Substitutions in a minibinder against a peptidase C39 domain-containing protein

Let's begin with a tryptophan. It sits on a helix of our target, a bacterial peptidase C39 domain-containing protein, with valine, histidine and phenylalanine side chains nearby and arginine-bearing strands alongside. Facing this site is a minibinder of 72 residues. The structures we'll discuss are computed rather than measured, so take every effect on binding as a prediction.

Here is the target: MTLHRIVGRARKCGPSAMAAVTGRPTHDCAALLREVTGFSQIHGVHQDDLVDAMALAGWRCARIVHPRHARPTLAAWLRVHDTFAHPFVLVVRNHYVAVGDGQIADSGWLFDRRPTPVATAPHRRIRVRETIACRRARAP

And here is the starting binder: MYIFGLGNVDLEYDKEKGILKITLLDKDGKVEDILYAPMPVDKKEKTTVKIIVNWPDDEDKQKVVEVTLKKR

Computed backbone of the complex, before any changes:
């Protein structure tokens, strides 16, 4: 699954990661997060809230929580990354990063809002705290 | 490759590639979905991961699976 270009006026990392995966603009993703949390402002998106918001967007997620002493570096994670039928949201320190089909994107903090090849990705020594595998849910 | 079966989730870990295959089964035991996750294991004896999945046919239950993976 190819990542989407991240577009929209909301620039926070949670809505941006959702936008890259779902193809929805960031303001729609932010609205889904506000619906899940019940807050009018998005401040620190918890992974459970992200997964719930992704479900409202029609996406199934599985969170793989890496133990503190065995968190892979982004470089190690990307080295074993292959072309899969679905994208990912990676949880790093205080941030979300989308990866799919050999491309990487985020809110523009560590990477670009436009998907770029993982082969050229910077910040390769950051630790992946969680891998969130995302797949579009089958139609009911 | 290691295979772990846990109720409605079948887990297969390819230690050579460092890839976890997550097979989600419905209540009838049929494949509902397949998810993959890069999970490189740099060190050494055992790695325990926590996998959190919401099943489509049981939306009120979040399944939490802890799995110990052994280094080859």
């Amino acid at each position: 699954m190819t990542l989407h270009r991240i577009v929209g006026r909301a620039r926070k990392c949670g809505p941006s990661a959702m936008a890259a995966v779902t193809g929805r603009p960031t303001h729609d993703c932010a609205a889904l997060l506000r619906e899940v949390t019940g807050f009018s402002q998005i401040h620190g998106v918890h992974q459970d809230d992200l997964v719930d918001a992704m479900a409202l967007a029609g996406w199934r997620c599985a969170r793989i929580v890496h133990p503190r002493h065995a968190r892979p570096t982004l470089a190690a994670w990307l080295r074993v990354h292959d072309t899969f039928a679905h994208p990912f949201v990676l949880v790093v320190r205080n941030h979300y990063v989308a990866v799919g089909d050999g491309q990487i994107a985020d809110s523009g903090w560590l990477f670009d809002r436009r998907p770029t090849p993982v082969a050229t990705a910077p910040h390769r020594r950051i630790r992946v705290r969680e891998t969130i595998a995302c797949r579009r849910a089958r139609a009911p | 490759m290691y295979i772990f079966g846990l109720g409605n989730v079948d887990l297969e870990y390819d230690k050579e590639k460092g890839i976890l295959k997550i097979t989600l089964l419905d209540k009838d035991g049929k494949v509902e979905d397949i998810l993959y996750a890069p999970m490189p294991v740099d060190k050494k004896e055992k790695t325990t991961v926590k996998i959190i999945v919401n099943w489509p046919d049981d939306e009120d239950k979040q399944k939490v699976v802890e799995v110990t993976l052994k280094k080859r």

The binder's third strand runs from Asp33, which forms salt bridges with target Arg60 and Arg135, to Pro38, which meets our tryptophan, Trp77. Its fourth strand pairs with the target backbone at Arg63 and Val65. Each variant is made from, and compared with, the best design so far, which I'll call the parent sequence.

In silico, L24W with Q62A should leave affinity for the target about where it is. Binder Leu24, on the second strand, rests against target Arg60, whereas tryptophan only grazes it. Alanine gives up a faint contact with target Asp48. Elsewhere, a hydrogen bond to target Arg138 goes and a contact with target His66 appears, so small changes may be cancelling. We keep the parent sequence.

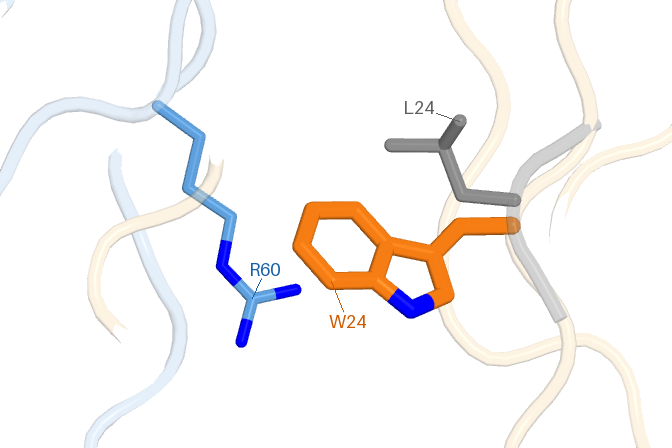
L24W beside target Arg60, with the old side chain in gray, the new one in orange and the target in blue. Throughout, dashed lines are the polar contacts of just the one model drawn; some don't hold up in repeat predictions, and the text doesn't count them.

Put simply, V31Q with P38V is predicted to make this binder stick less tightly. Binder Pro38 nestles among target Trp77, Val80, His81, Phe84 and Phe88, and proline rings generally sit well against aromatic faces. The pose shifts, valine meets target Pro72 instead, and binder position 31 loses its light touch on target Arg138. Leaving the aromatic cluster is the likelier cost.

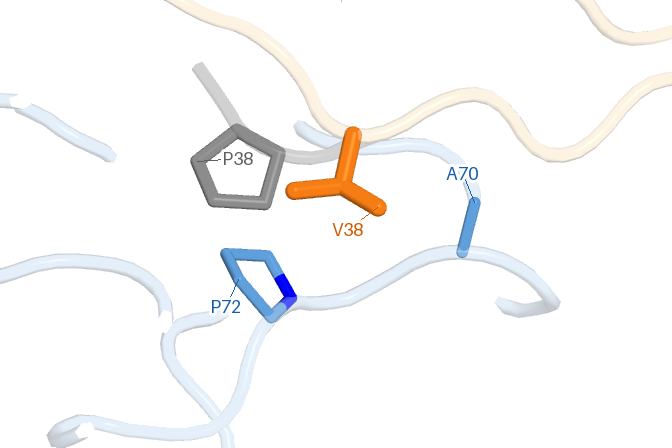
P38V near target Ala70 and Pro72, with the old binder superimposed on the new pose.

According to the prediction, K17I with P38R makes the binder far worse at holding the target. Binder Lys17, in a loop, only brushes target Val80, so I suspect the arginine, which brings a long, charged chain to a largely nonpolar cluster. The variant cannot be placed reliably, so we have no new contacts to check.

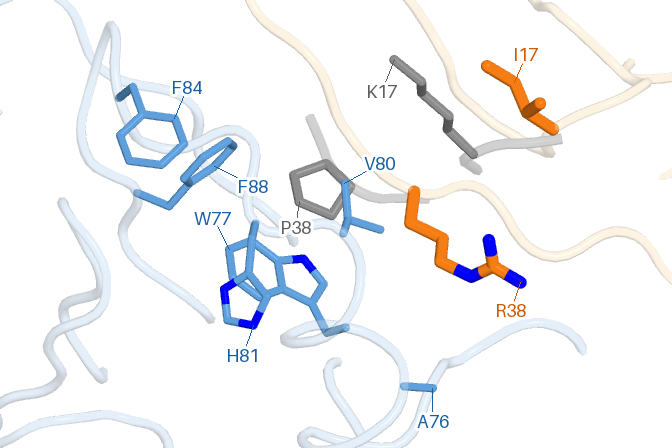
P38R and K17I with target Trp77, Val80, His81, Phe84 and Phe88.

In silico, T47A with K50E should not appreciably alter affinity. Both lie on the binder's fourth strand. Alanine loses the contact with target Pro67, while glutamate keeps lysine's packing and backbone hydrogen bond with target Val65. A bond between backbones needs no particular side chain, which may be why the charge reversal is tolerated. Neither substitution is carried forward.

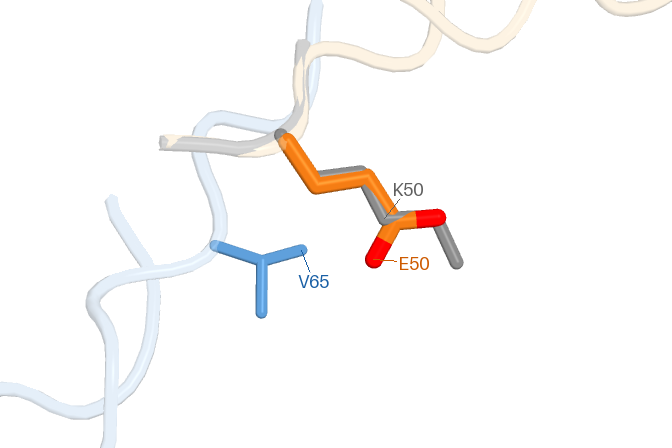
K50E next to target Val65.

Put simply, L35S with T48Y is expected to loosen the binder's grip. Binder Leu35, on the third strand, lies against target His86, Ala133 and Arg135, and the small, polar serine hardly reaches them. Binder position 48 skims target Pro67 before and after, although its neighbor Thr47 loses its packing there. The missing leucine bulk seems the simplest explanation.

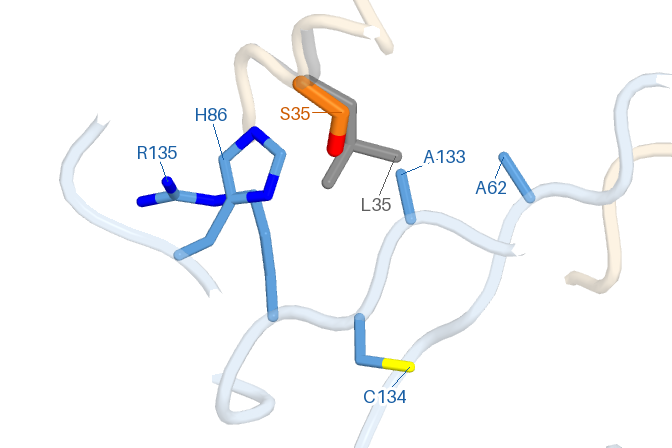
L35S with target His86, Ala133 and Arg135.

According to the prediction, I22K with K50F leaves the binder much less able to hold the target, and no dependable pose emerges. Binder Ile22, on the second strand, makes a hydrophobic contact with target Ile64, where a charge would probably be unwelcome. Binder position 50 has already accepted glutamate, though that doesn't clear phenylalanine.

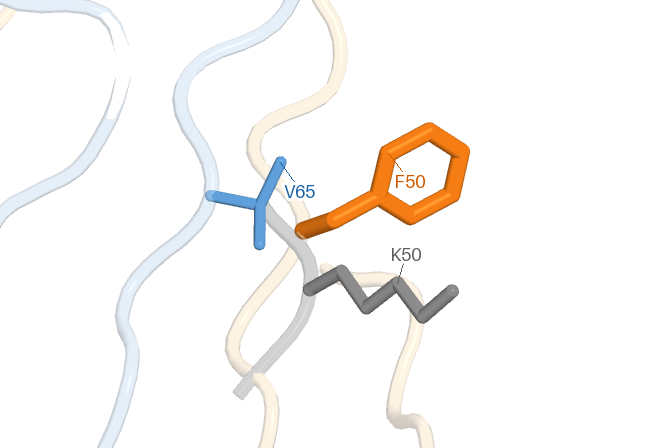
K50F beside target Val65, superimposed on the parent's pose.

In silico, I34L with P38L should lower affinity sharply. Binder Ile34 bonds to target Arg135 through its backbone, something leucine could in principle do too. At position 38, leucine is hydrophobic but lacks proline's compact ring and backbone constraint. With no trustworthy placement for the variant, I can only infer that a greasy side chain isn't enough there.

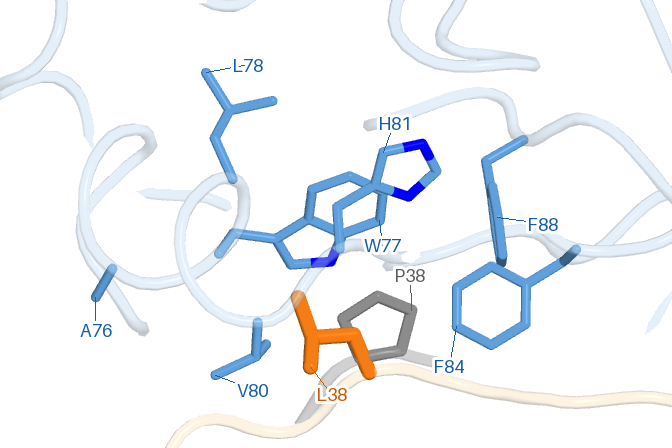
P38L among target Trp77, Val80, His81, Phe84 and Phe88, superimposed on the parent's pose.

Put simply, N54T with D57N is predicted to make this binder stick more tightly. On the fourth strand, binder Asn54 makes a backbone hydrogen bond to target Arg60. Threonine instead packs against target Val51, a nonpolar partner that plausibly suits its methyl group. Binder Pro56 also gains a contact with target Ala55, while the third strand gives up some contact with target Arg60 and Arg138. Loop position 57 has no lasting target contact either way, but removing its charge could matter. Both substitutions enter the parent sequence.

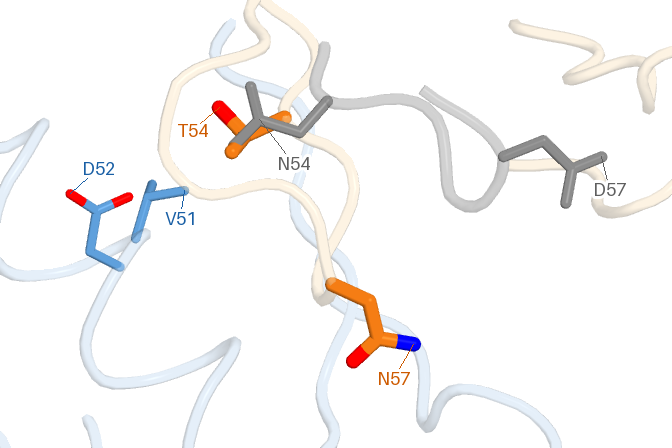
N54T and D57N with target Val51 and Asp52.

According to the prediction, P40K with P56D makes the binder far worse at holding the target. In the new parent sequence, binder Pro40 sits against target Pro72, Ala76 and Val80, and lysine keeps none of this. Aspartate trades the packing of binder Pro56 on target Ala55 and Arg60 for a backbone hydrogen bond to Arg60, and the pose moves. Losing two loop prolines may cost both packing and rigidity.

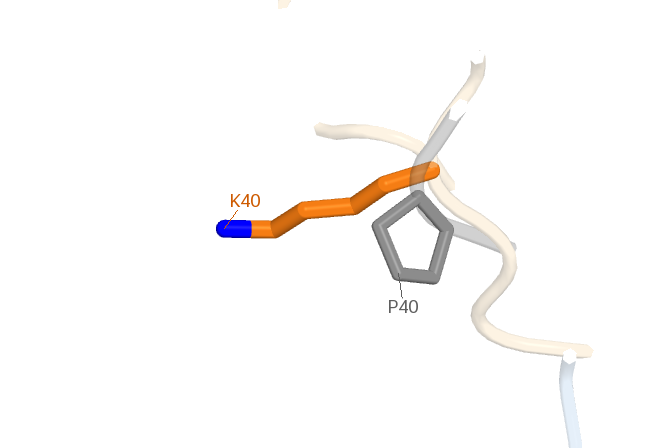
P40K, with the old binder superimposed on the new pose.

In silico, I19V with L35P should greatly reduce affinity, and the binder finds no convincing position. Valine shortens binder Ile19, a second-strand contact for target Val80 and Phe84. Proline removes the leucine that lies on target His86, Ala133 and Arg135 and, lacking a backbone amide hydrogen, may also disrupt the binder's third strand.

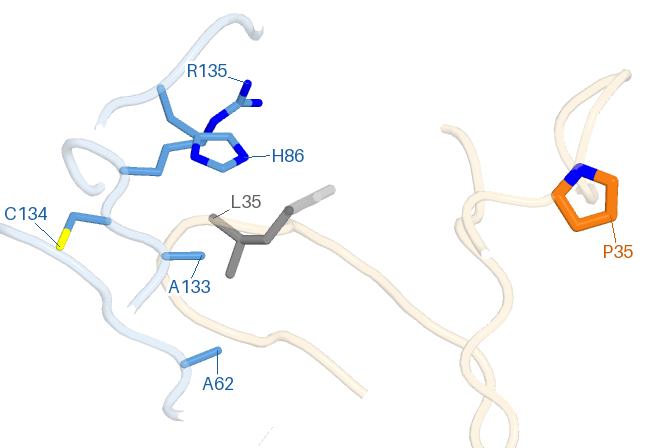
L35P near target His86, Ala133 and Arg135, superimposed on the parent's pose.

Put simply, L20E with K50W is expected to make the binder stick far less tightly. Binder Leu20 makes only glancing contact with target Ile64, and Lys50 holds target Val65 by its backbone. Those contacts don't explain so large a loss, and the new pose is uncertain. Glutamate might upset the binder's own fold, or a bulky aromatic at position 50 might hinder strand pairing.

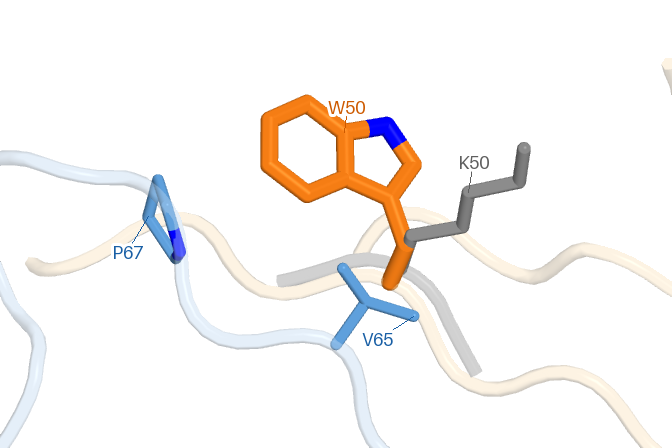
K50W with target Val65 and Pro67.

According to the prediction, P38M with I52W greatly weakens the binder's hold, leaving no reliable pose. Flexible methionine replaces the rigid ring in the target's aromatic cluster, while tryptophan adds bulk where binder Ile52 pairs with target Arg63. Either could be responsible.

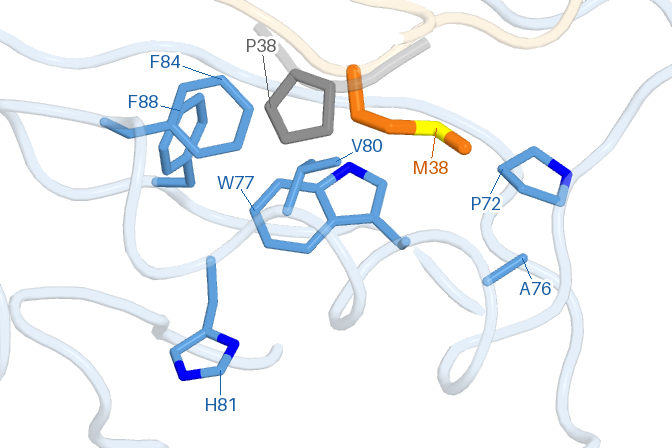
P38M with target Trp77, Val80, His81, Phe84 and Phe88.

In silico, P38I with I51E should lower affinity steeply, and again the placement is unresolved. Branched isoleucine may fit the aromatic cluster poorly. But binder Ile51 lies at the fringe of target Arg63 and Ile64, and a charge there could also unsettle the fourth strand.

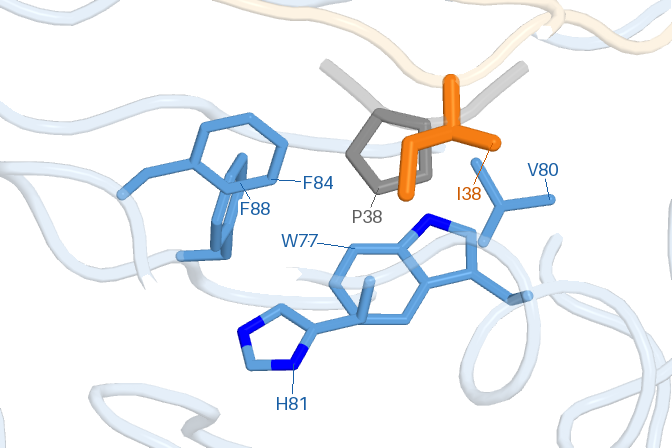
P38I among target Trp77, Val80, His81, Phe84 and Phe88, superimposed on the parent's pose.

Put simply, P40A with V49T is predicted to make this binder stick much less tightly. Alanine lets go of target Pro72, Ala76 and Val80 and merely brushes Ala70. On the binder's fourth strand, threonine turns valine's marginal contacts into a hydrogen bond to the backbone of target Val65. That bond apparently cannot make up for the loss.

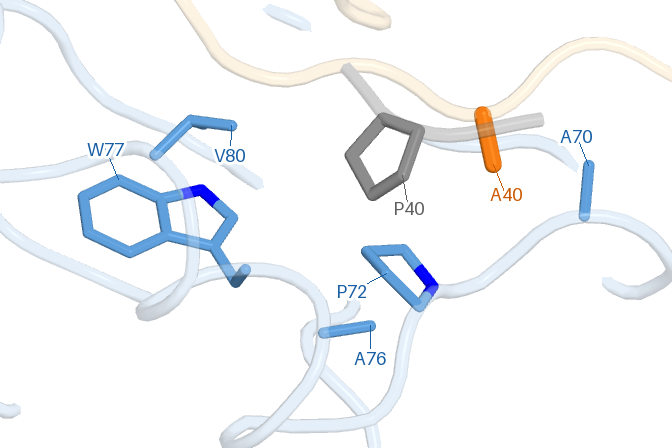
P40A with target Ala70, Pro72, Ala76, Trp77 and Val80.

According to the prediction, L35I with P38I makes the binder far worse at holding the target, with no credible pose to inspect. Isoleucine keeps binder position 35 hydrophobic, although it branches differently. Seeing P38I fare badly beside this milder partner strengthens the suspicion that the aromatic cluster prefers proline, without isolating it.

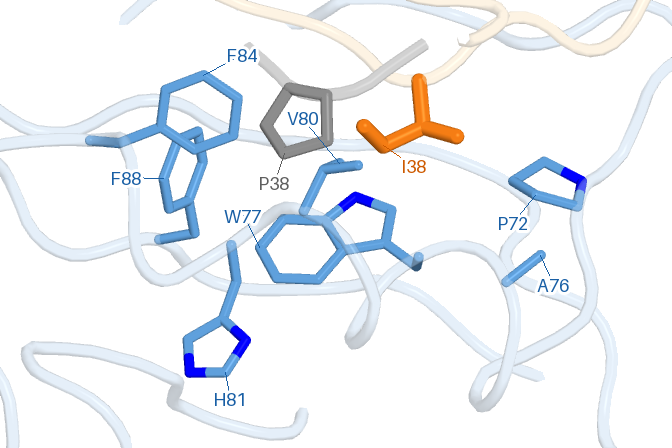
P38I with target Pro72, Trp77, Val80, Phe84 and Phe88.

In silico, L35M with P56G should leave affinity roughly unchanged. Methionine keeps leucine's contacts and reaches further, to target Arg60 and Ala62. Glycine loses proline's packing on target Ala55 and Arg60, and the backbone bond from binder Lys50 to target Val65 is among the other losses. Gains and losses may balance, and the parent sequence stays.

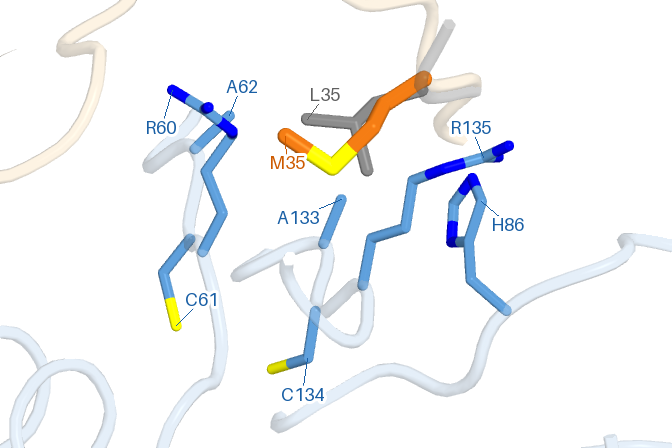
L35M with target Arg60, Ala62, His86, Ala133 and Arg135.

Put simply, L24D with Y36L is expected to loosen the grip severely. Binder Tyr36, on the third strand, leans on target Phe84 and makes a backbone hydrogen bond to His86, and leucine may be a poor stand-in for its ring. Aspartate might seem a good partner for target Arg60, but it removes the nonpolar surface of binder Leu24 and is generally unfavorable in strands. The pose is too uncertain to choose between these explanations.

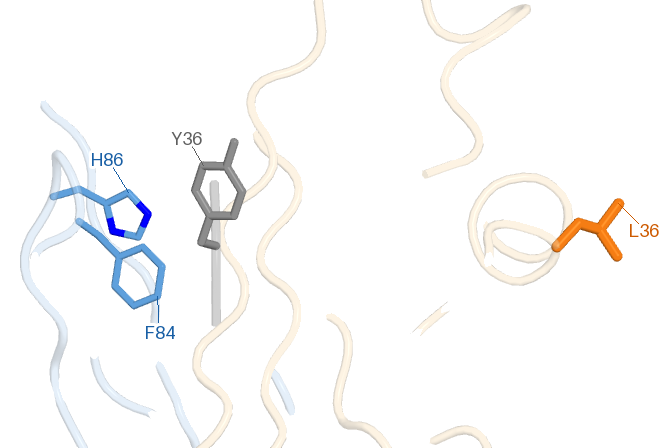
Y36L beside target Phe84 and His86, superimposed on the parent's pose.

According to the prediction, L24V with V41L makes the binder far better at holding the target. Valine keeps the contact with target Arg60, and loop position 41, previously without a steady partner, now just reaches target Ala70. These contacts alone hardly explain the gain. Elsewhere, binder Asp33 packs against target Arg60 again and binder Thr54 gains hydrogen bonds to target Arg60 and Cys61, though some packing on target His86 and Ala55 goes. Perhaps valine, which favors strands, helps the sheet settle, but we can't divide the credit. Both substitutions are kept.

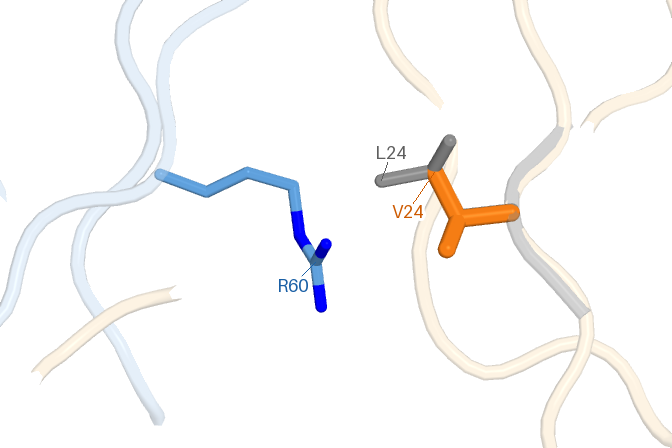
L24V beside target Arg60.

That variant is the best overall. It carries L24V, V41L, N54T and D57N, its interface is modelled with confidence, and it is predicted to bind far better than the starting design.

Here is its sequence: MYIFGLGNVDLEYDKEKGILKITVLDKDGKVEDILYAPMPLDKKEKTTVKIIVTWPNDEDKQKVVEVTLKKR

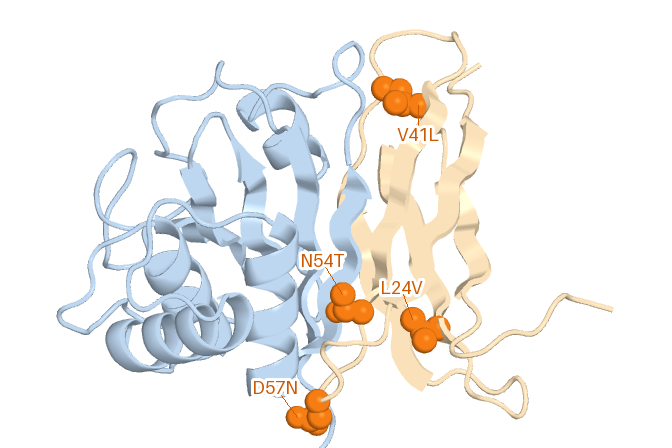
The whole final complex, with the target in pale blue, the binder in pale orange and the side chains that differ from the start as orange spheres.

So what does this target want? Because the substitutions come in pairs, the preference at any one position is an inference. The predictions most consistently favor proline at binder position 38, against target Trp77, Val80, Phe84 and Phe88, and another at position 40, against target Pro72 and Ala76. Around these they favor keeping the binder's hydrophobic contacts: Ile19 and Tyr36 on target Phe84, Ile22 on target Ile64, and leucine or perhaps methionine at position 35, on target Ala133 and Arg135.

Near target Arg60, the favored binder has valine at position 24, acidic Glu32 and Asp33 for salt bridges, and Thr54, which both packs on target Val51 and hydrogen-bonds to target Cys61. Binder positions 50 and 52 supply backbone pairing with target Val65 and Arg63, and position 50 accepts either lysine or glutamate. The predictions argue against replacing Pro38 or Pro40, putting serine or proline at position 35, and introducing charges at hydrophobic strand positions, and they suggest caution with large aromatics where the two backbones pair.